# A nanobody against a phage terminase small subunit

A tryptophan set in a helix, with leucines and charged residues nearby, marks this site on the target, a P27-family phage terminase small subunit.

Target sequence: MKSPAPPKHLSAEARRWWRRLVSEYDITDEAGLLLLLAALEAFDRMRDAQAEIGRDGIVTLDRFGQRKPHPACVIERDARAQMLAALRALNLDLEPVRDAPGRPPGR

Starting nanobody (VHH): EVQLVESGGGLVQPGRSLTLSCAASGFTVSDYAMGWYRQAPGKQRELVAAIIMGALNYADSVKGRFTISRDNAKNSIYLQMNSLRPEDTALYYCAAKRFTRDATIYWGQGTQVTVSS

Predicted complex (target, then binder):
Amino acid sequence: MKSPAPPKHLSAEARRWWRRLVSEYDITDEAGLLLLLAALEAFDRMRDAQAEIGRDGIVTLDRFGQRKPHPACVIERDARAQMLAALRALNLDLEPVRDAPGRPPGR
Amino acid sequence: EVQLVESGGGLVQPGRSLTLSCAASGFTVSDYAMGWYRQAPGKQRELVAAIIMGALNYADSVKGRFTISRDNAKNSIYLQMNSLRPEDTALYYCAAKRFTRDATIYWGQGTQVTVSS
């Protein structure tokens, strides 16, 4: 009956997801918990990068006044990809539907 | 009980835009993995776009042209489809998957998008 506690370095939002996913998905094995941690650490990096972009805009000026992408844009993209990869490994993403030729959806 | 109702399909010319809507009931869209699938005649159903815990994922064939979004107040998701091509012609389905070990995907009835001159 013991649910593993979320690591304290996760944000409050990530810790809420941890509790929900551990409870609803019944993650009990060490490998699954490591994947969940990786997903939620990436979630926090994605959110932090989004917050920086929201403050500064997606384009910044360098010291010469020339426009360049905000450095956090790459961080957000990479964190999003890392998060999705971990969620896919946990079977928590949406996957392509396979092998129901001519079958209508549902029912 | 989980229900998904799609709307917004129709006949459009190539290069034009359409917005699909999916209204959800019986659950909160932010609690589920939500997405859009499509199925063209004679082809397998394919994932088009998904929003999962706020992370967006797109099929390569639609990146840069399609945008998925979520409106929690209306408990709905949307698919903005720009620069439509004849190859985008398909029956489009809203899909929802709960974050549990159950692999069941809940489907709407679909909305037809036809891109033709």

All structures and binding outcomes here are computed predictions, not laboratory measurements. Residues are numbered sequentially along each chain, not by an antibody scheme.

At the start, binder Met53 and Phe99 rest against that tryptophan, Trp17, and binder Asp31 pairs with target Arg20. Binder Ala33 and Lys97 meet a target loop around Leu94. Each round mutates the best design so far, called the reference, and is judged against it.

## The target's Trp17 helix and Leu94 loop

Round 1. What effect does Ala33→Ile/Asn57→Ile/Phe99→Tyr have on binding?

Prediction: Neutral, with binding about unaltered, so the starting design remains the reference. Binder Ile33 extends along target Leu92 to Leu94, Ile57 reaches target Arg80, and Tyr99 trades target Leu92 for Tyr25. The binder shifts and loses packing at its Leu47 and Ile52, which may offset these gains.

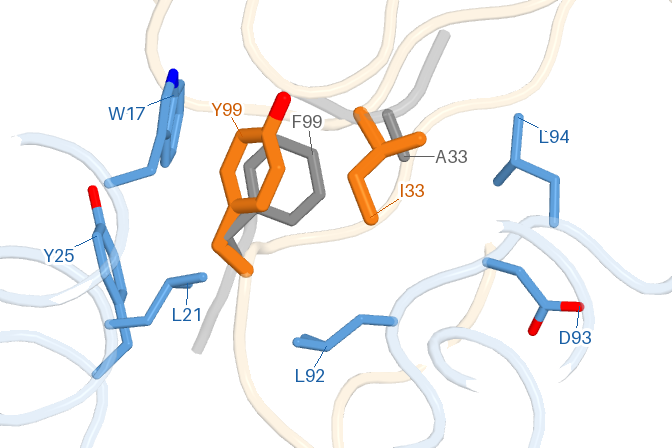
Phe99→Tyr and Ala33→Ile near target Trp17 and Leu94, with old side chains gray, new ones orange and target residues blue. Here and below, any dashes link polar atoms that lie close in one sampled model; only those that persist from model to model count as bonds in the text.

Round 2. Can Phe99→Val/Arg101→Gln be regarded as beneficial for engaging the target?

Prediction: No, it is detrimental. The small Val99 no longer reaches target Trp17 or Leu21, and the binder moves. Gln101 loses arginine's hydrogen bond to the target's Asp26 backbone and only grazes Tyr25. Either loss could be responsible.

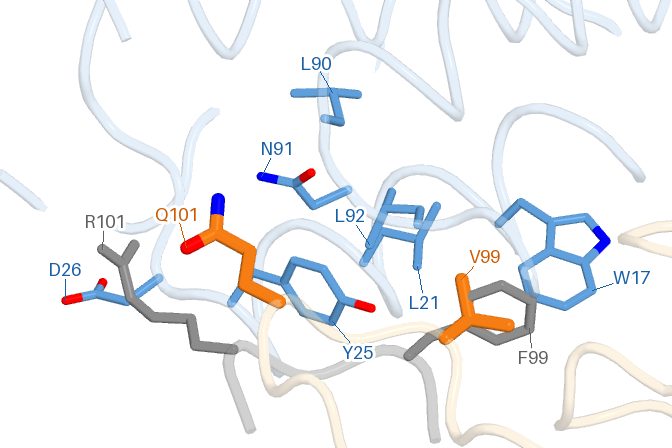
Phe99→Val and Arg101→Gln near target Trp17, Leu21, Tyr25 and Asp26.

Round 3. How does Ala33→Ile/Thr100→Ser alter the interaction?

Prediction: The interaction is enhanced, and this design becomes the reference. Ile33 covers target Leu92, Asp93 and Leu94, where alanine meets only Leu94. Ser100 exchanges packing against target Glu24 for a hydrogen bond from its backbone to Tyr25, and binder Asp31 adds a backbone bond to target Arg20. Together these seem to outweigh the losses, including binder Arg98's salt bridge to Glu24.

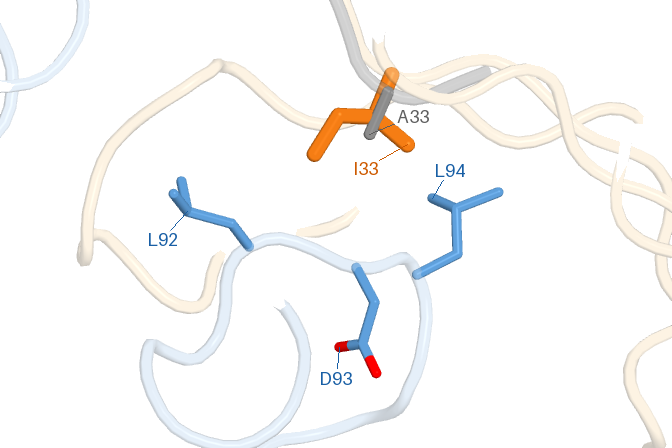
Ala33→Ile beside target Leu92, Asp93 and Leu94.

Round 4. What does Ile52→Glu/Ser100→Val do to binding?

Prediction: Strongly unfavourable. Glu52 gains a hydrogen bond to the target's Leu94 backbone but brings a negative charge close to Asp93, and repulsion plausibly dominates. Val100 also replaces the backbone bond to target Tyr25 with simple packing.

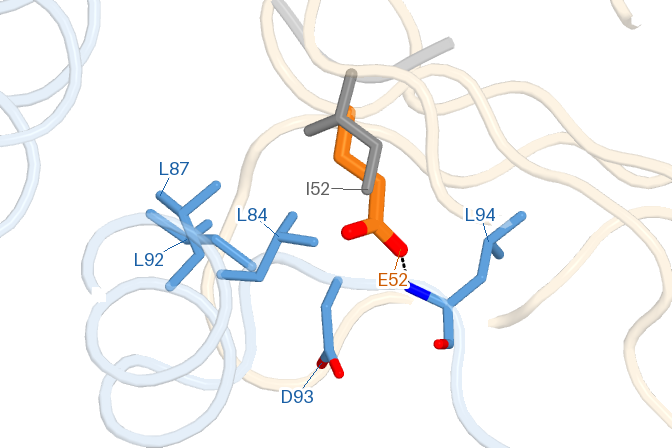
Ile52→Glu among target Leu84, Asp93 and Leu94.

Round 5. Is Asp31→Gly/Ile33→Asn/Ser100→Glu beneficial?

Prediction: No, it is highly detrimental. The binder cannot be placed reliably, so its new contacts are unknown. Glycine cannot keep the salt bridge to target Arg20, and polar asparagine may suit the target's loop leucines poorly.

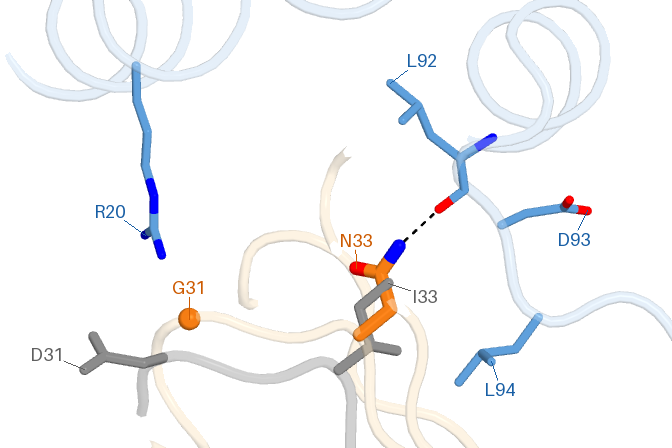
Ile33→Asn and Asp31→Gly with target Arg20, Leu92 and Leu94.

## CDR2, CDR3 and the target's helices

Round 6. How does Leu56→Trp/Phe99→Trp/Ser100→Met change the interaction?

Prediction: It is diminished. Trp99 keeps target Trp17 and Leu21 while adding Tyr25 and Leu92, and the Trp56 backbone bonds to target Arg80. These extra contacts do not explain the decline, though Met100's loss of the backbone bond to target Tyr25 might.

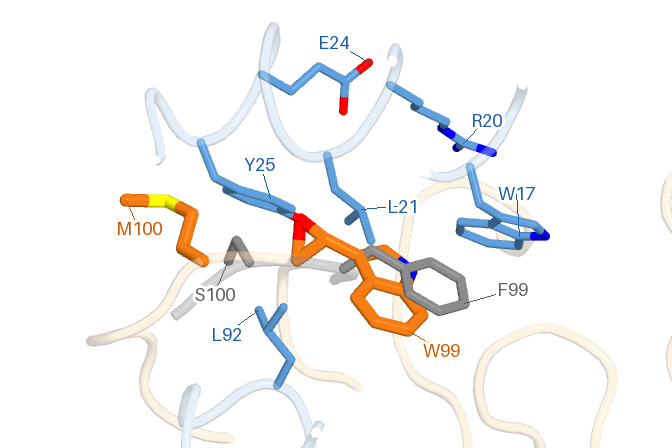
Phe99→Trp and Ser100→Met near target Trp17, Leu21 and Tyr25.

Round 7. What is the effect of Gly54→Pro/Phe99→Leu/Ser100→Thr?

Prediction: Unfavourable, with binding suffering greatly. Leu99 gives up the ring's packing against target Trp17 and Leu21, and Thr100 loses the bond to target Tyr25. Pro54 gains contact with target Trp17, Leu40 and Phe43, but may constrain a turn that needs glycine's freedom.

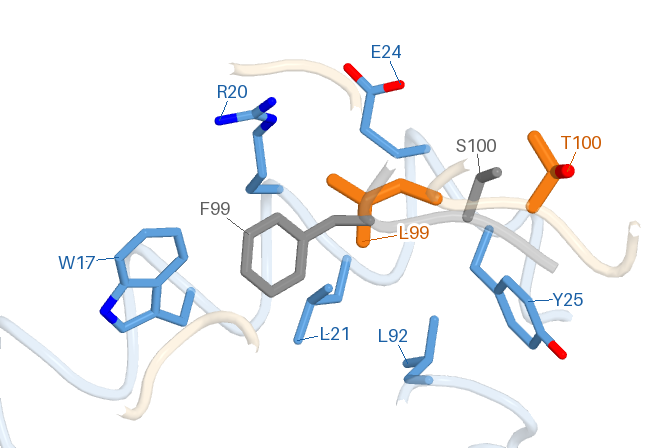
Phe99→Leu and Ser100→Thr near target Trp17, Glu24 and Tyr25.

Round 8. Does Ile33→Leu/Ile52→Val/Phe99→Ile benefit engagement of the target?

Prediction: No, it is detrimental. Leu33 keeps the same partners, but the shorter Val52 lets go of target Asp93, and Ile99 loses target Leu21. All three remain hydrophobic, which suggests that reach and shape matter too.

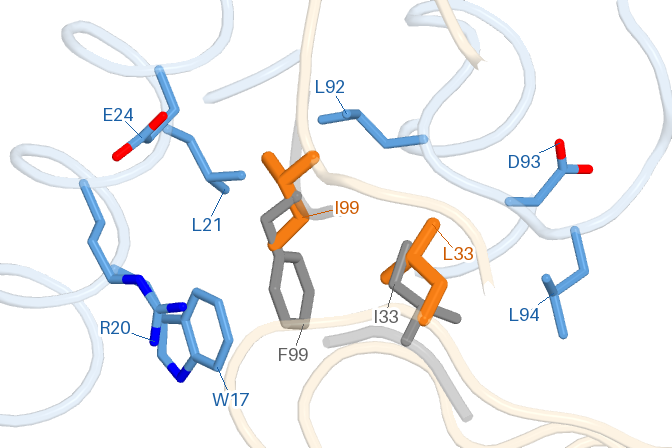
Phe99→Ile and Ile33→Leu with target Trp17, Leu21 and Leu94.

Round 9. How does Met53→Val/Ala95→Ile/Ser100→Tyr affect the interaction?

Prediction: It is sharply diminished, and no dependable bound arrangement emerges. In the reference, the long, flexible binder Met53 touches target Trp17, Phe43 and Leu87, a span valine probably cannot cover. Added bulk at binder positions 95 and 100 may also interfere.

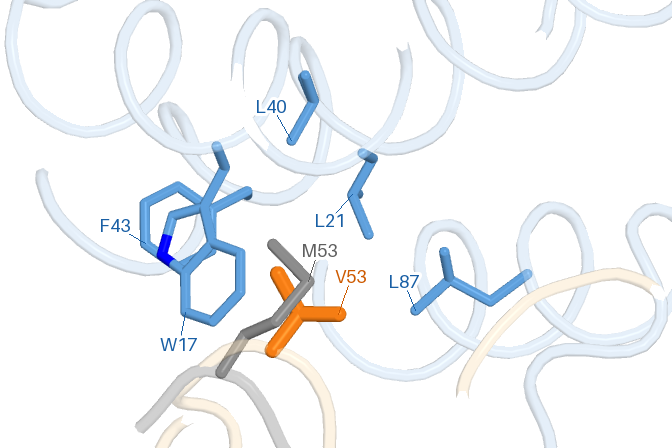
Met53→Val with target Trp17, Phe43 and Leu87.

## Around target Arg20 and the interface rim

Round 10. What effect does Asp31→Asn/Ile33→Leu/Ser100→Thr have?

Prediction: Unfavourable, as binding suffers. Asn31 still hydrogen-bonds to target Arg20 but lacks the charge for a salt bridge. Leu33 retains its loop contacts, while Thr100 loses the bond to target Tyr25. The two polar losses are plausible causes.

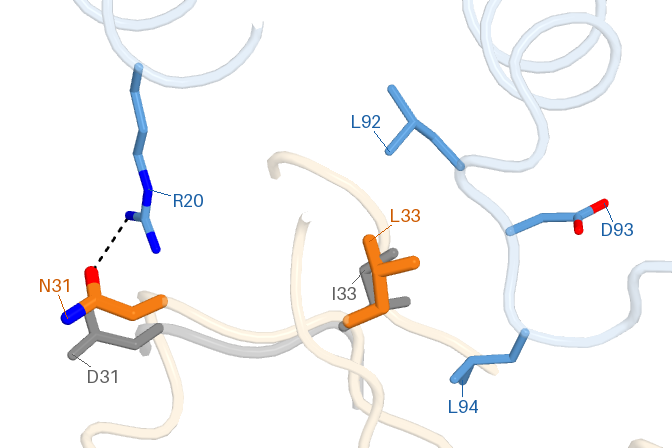
Ile33→Leu and Asp31→Asn near target Arg20, Asp93 and Leu94.

Round 11. Can Leu56→Tyr/Ala103→Met be considered beneficial?

Prediction: No, it is inconsequential, and the reference stands. Tyr56, like leucine, only brushes target Arg80, while Met103 reaches target Asn91. Both positions appear peripheral enough to accept a larger side chain.

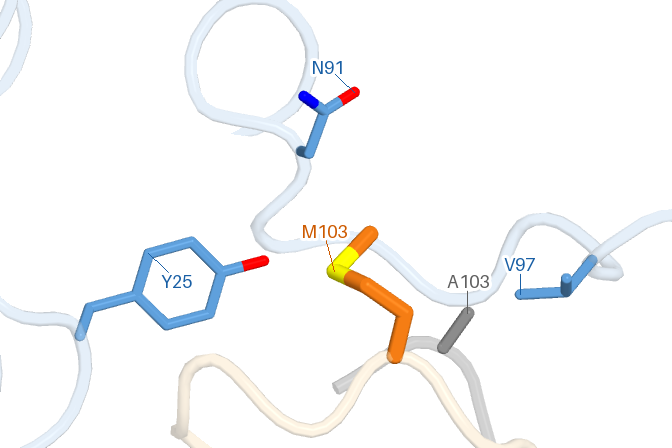
Ala103→Met near target Tyr25, Asn91 and Val97.

Round 12. How does Asp31→Tyr/Ile33→Thr/Ser100→Tyr alter the interaction?

Prediction: It is greatly diminished. Tyr31 lies against target Arg20 without a salt bridge, Thr33 adds hydrogen bonds, and Tyr100 spreads from target Tyr25 toward Asp29 and Leu90. The binder shifts, however, and its Phe99 leaves target Trp17 and Leu21. The new contacts apparently cannot replace the old ones.

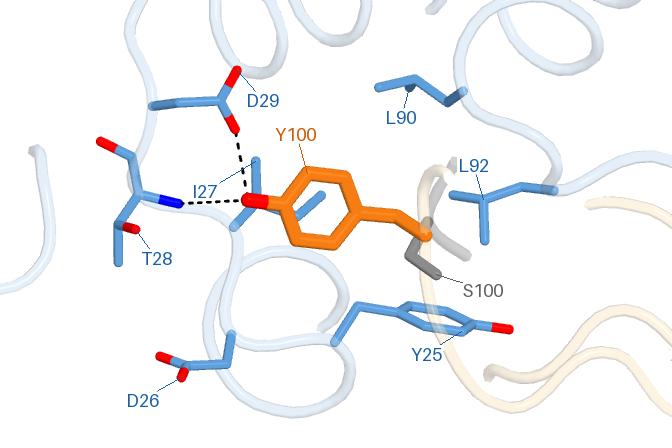
Ser100→Tyr near target Tyr25, Asp29 and Leu90, with the old binder overlaid on the new pose.

Round 13. What does Asp31→Trp/Asn57→Leu/Ala95→Asp do to binding?

Prediction: Neutral, so the mutations are not kept. Trp31 swaps the salt bridge for packing against target Arg16, Trp17 and Arg20. Leu57 stays on target Leu84, while binder Asp95 loses alanine's contact with target Leu94. The binder repositions and its Lys97 pairs with target Asp93, so gains and losses may cancel.

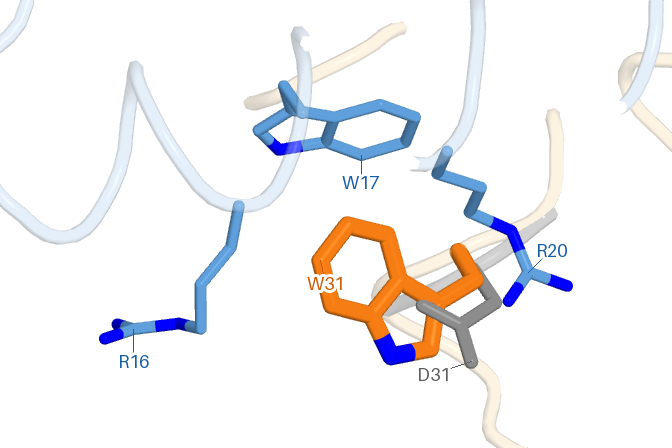
Asp31→Trp beside target Arg16, Trp17 and Arg20, with the old binder overlaid on the new pose.

## The binder's loops across the site

Round 14. Is Asn57→Val/Lys97→Phe/Ser100→Gly helpful for engaging the target?

Prediction: No, it is severely detrimental, and no trustworthy complex results. Phenylalanine's side chain cannot donate the hydrogen bonds that binder Lys97 makes to the target backbone at Asn91 and Asp93. Gly100 may also loosen CDR3, so the cause remains uncertain.

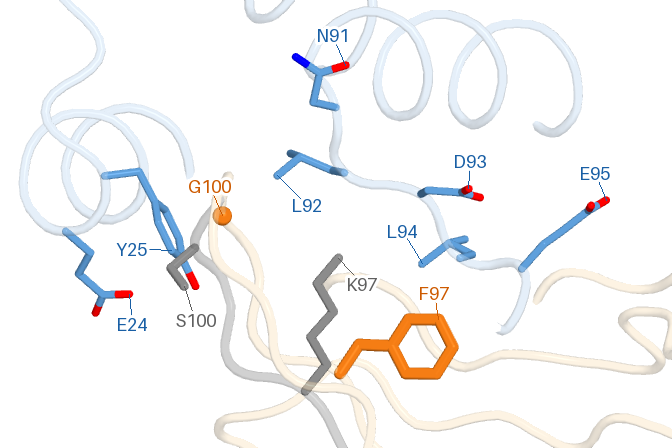
Lys97→Phe and Ser100→Gly with target Tyr25, Asn91 and Asp93.

Round 15. How does Ala95→Val/Phe99→Ile change the interaction?

Prediction: It is diminished. Binder Val95 touches target Leu94 as alanine does. Ile99 keeps target Trp17 and gains Tyr25 but again loses Leu21, suggesting that a branched chain fits this surface less well than a flat ring.

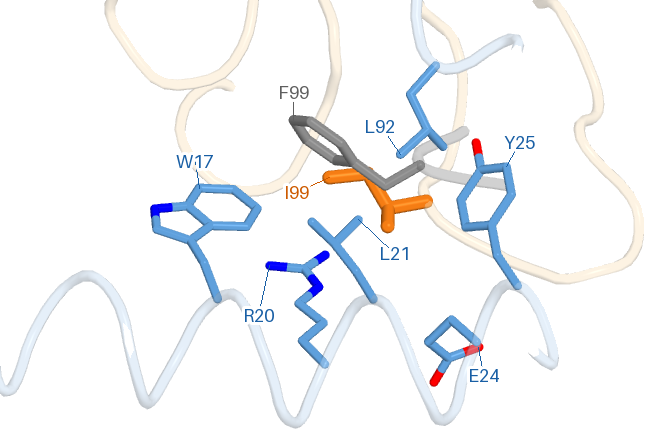
Phe99→Ile near target Trp17, Leu21 and Tyr25.

Round 16. What is the effect of Asp31→Leu/Ile52→Leu/Gly54→Ile?

Prediction: Very unfavourable, with the binder's placement too uncertain to read contacts from. Leu31 removes the charge facing target Arg20, Leu52 changes the shape presented to target Leu84, and Ile54 may crowd the CDR2 turn. Their contributions cannot be separated.

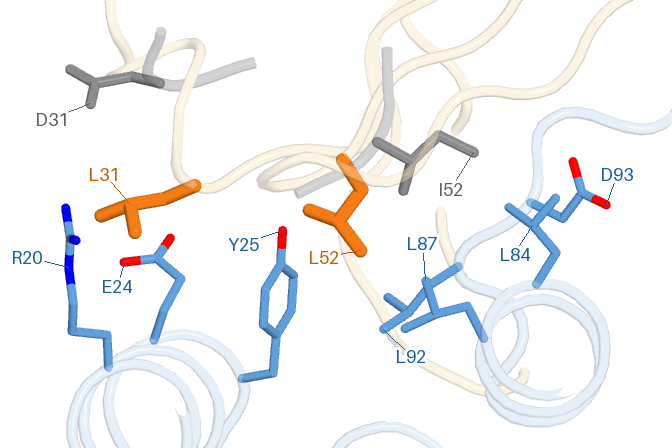
Ile52→Leu and Asp31→Leu with target Arg20, Leu84 and Asp93.

Round 17. Can Phe99→Met/Ser100→Asn/Ile105→Val be regarded as beneficial?

Prediction: No, it is detrimental. Met99 preserves contact with target Trp17 and Leu21, but Asn100 loses the bond to target Tyr25 and the shorter Val105 scarcely reaches target Leu94. A new salt bridge from binder Arg101 to target Asp29 seems insufficient compensation.

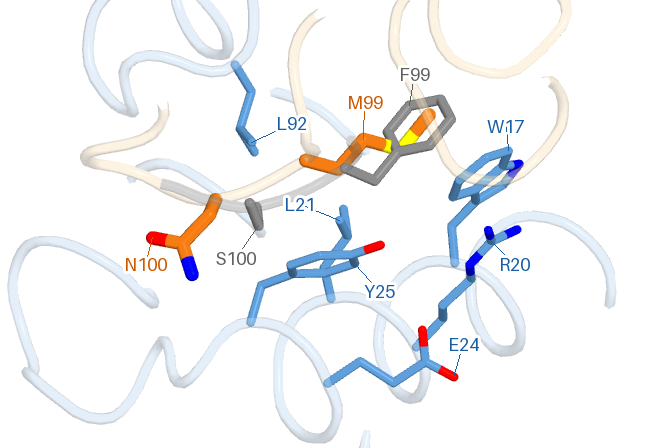
Phe99→Met and Ser100→Asn near target Trp17, Leu21 and Tyr25.

Round 18. How does Asn57→Lys/Lys97→Arg/Phe99→Tyr affect the interaction?

Prediction: It is enhanced, and all three mutations enter the reference. Arg97 preserves the bonds to the target's Asn91 and Asp93 backbone, and Tyr99 keeps a ring against target Trp17 and Leu21. Lys57 eases off target Leu84 and lies near Asp93, where its positive charge may help. The contacts alone do not explain the gain.

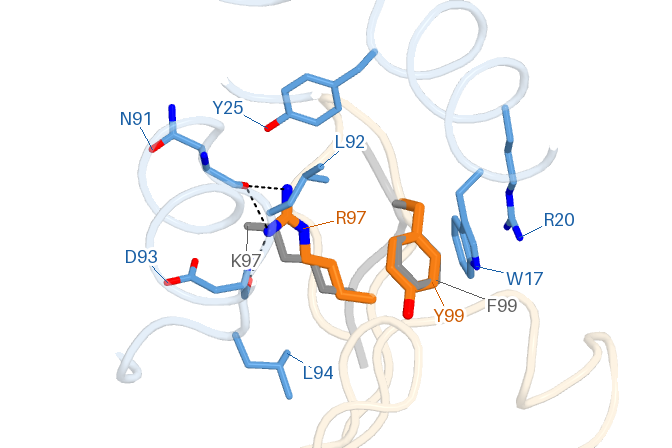
Phe99→Tyr and Lys97→Arg with target Trp17, Asn91 and Asp93.

Round 19. What effect does Tyr32→Ala/Leu56→Pro/Asp102→Asn have on binding?

Prediction: Favourable, as binding improves, and this becomes the reference. Pro56 settles against target Arg80, which leucine only skims, and may stiffen CDR2. Binder positions 32 and 102 have no lasting target contact before or after. Framework Tyr37 and Arg45 gain a hydrogen bond and a salt bridge with target Glu95, while a few other loop contacts lapse, so the benefit may be partly indirect.

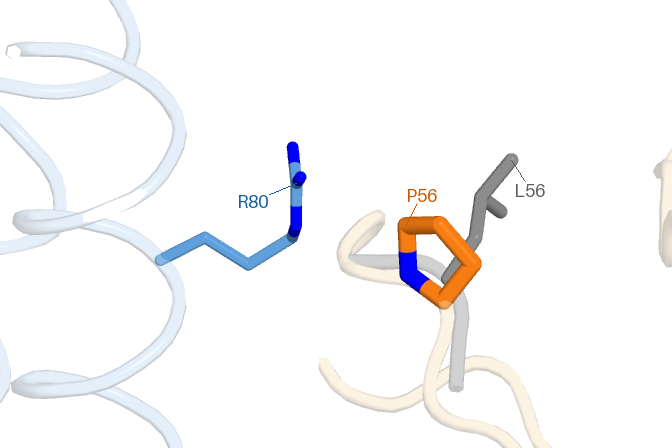
Leu56→Pro beside target Arg80.

## The whole interface

The best design comes from round 19 and is predicted to bind far better than the start. It carries Tyr32→Ala/Ala33→Ile/Leu56→Pro/Asn57→Lys/Lys97→Arg/Phe99→Tyr/Thr100→Ser/Asp102→Asn.

Final sequence: EVQLVESGGGLVQPGRSLTLSCAASGFTVSDAIMGWYRQAPGKQRELVAAIIMGAPKYADSVKGRFTISRDNAKNSIYLQMNSLRPEDTALYYCAARRYSRNATIYWGQGTQVTVSS

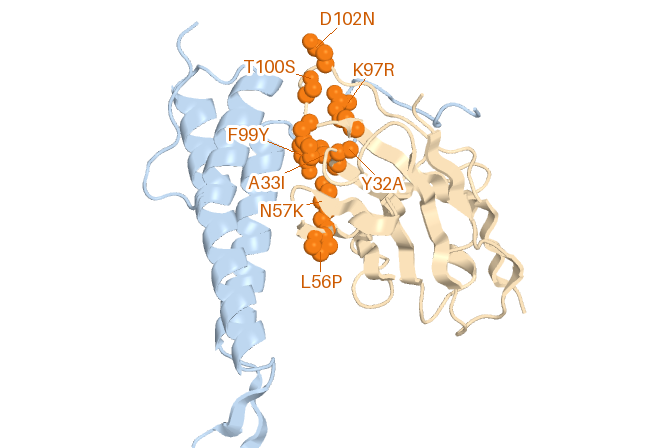
The final complex, with the target pale blue, the binder pale orange and side chains that differ from the start as orange spheres.

On the target's helices, the predictions favour a long hydrophobic side chain, binder Met53, against Trp17 and Leu87, and phenylalanine or tyrosine at binder position 99 against Trp17 and Leu21. Beside these, binder Asp31 pairs with target Arg20, although a design with tryptophan there holds level. Binder Ser100 bonds through its backbone to target Tyr25, and every design replacing that serine fares worse. In CDR2, Ile52, Ala55 and Pro56 cover the target's Arg80 and Leu84 patch.

Along the target's loop, the predictions favour hydrophobic cover bordered by positive charge. In the final model, binder Ile33, Tyr37, Arg97 and Ile105 surround target Leu94, while binder Lys57 and Arg45 form salt bridges with target Asp93 and Glu95 respectively.

In the binder, the predictions disfavour an acid at 52, replacing Gly54, polar residues at 33, phenylalanine at 97, and non-aromatic residues or tryptophan at 99. Every round changes several positions, so these preferences are inferences. Overall, they favour keeping well-matched shapes and charges over simply adding contacts.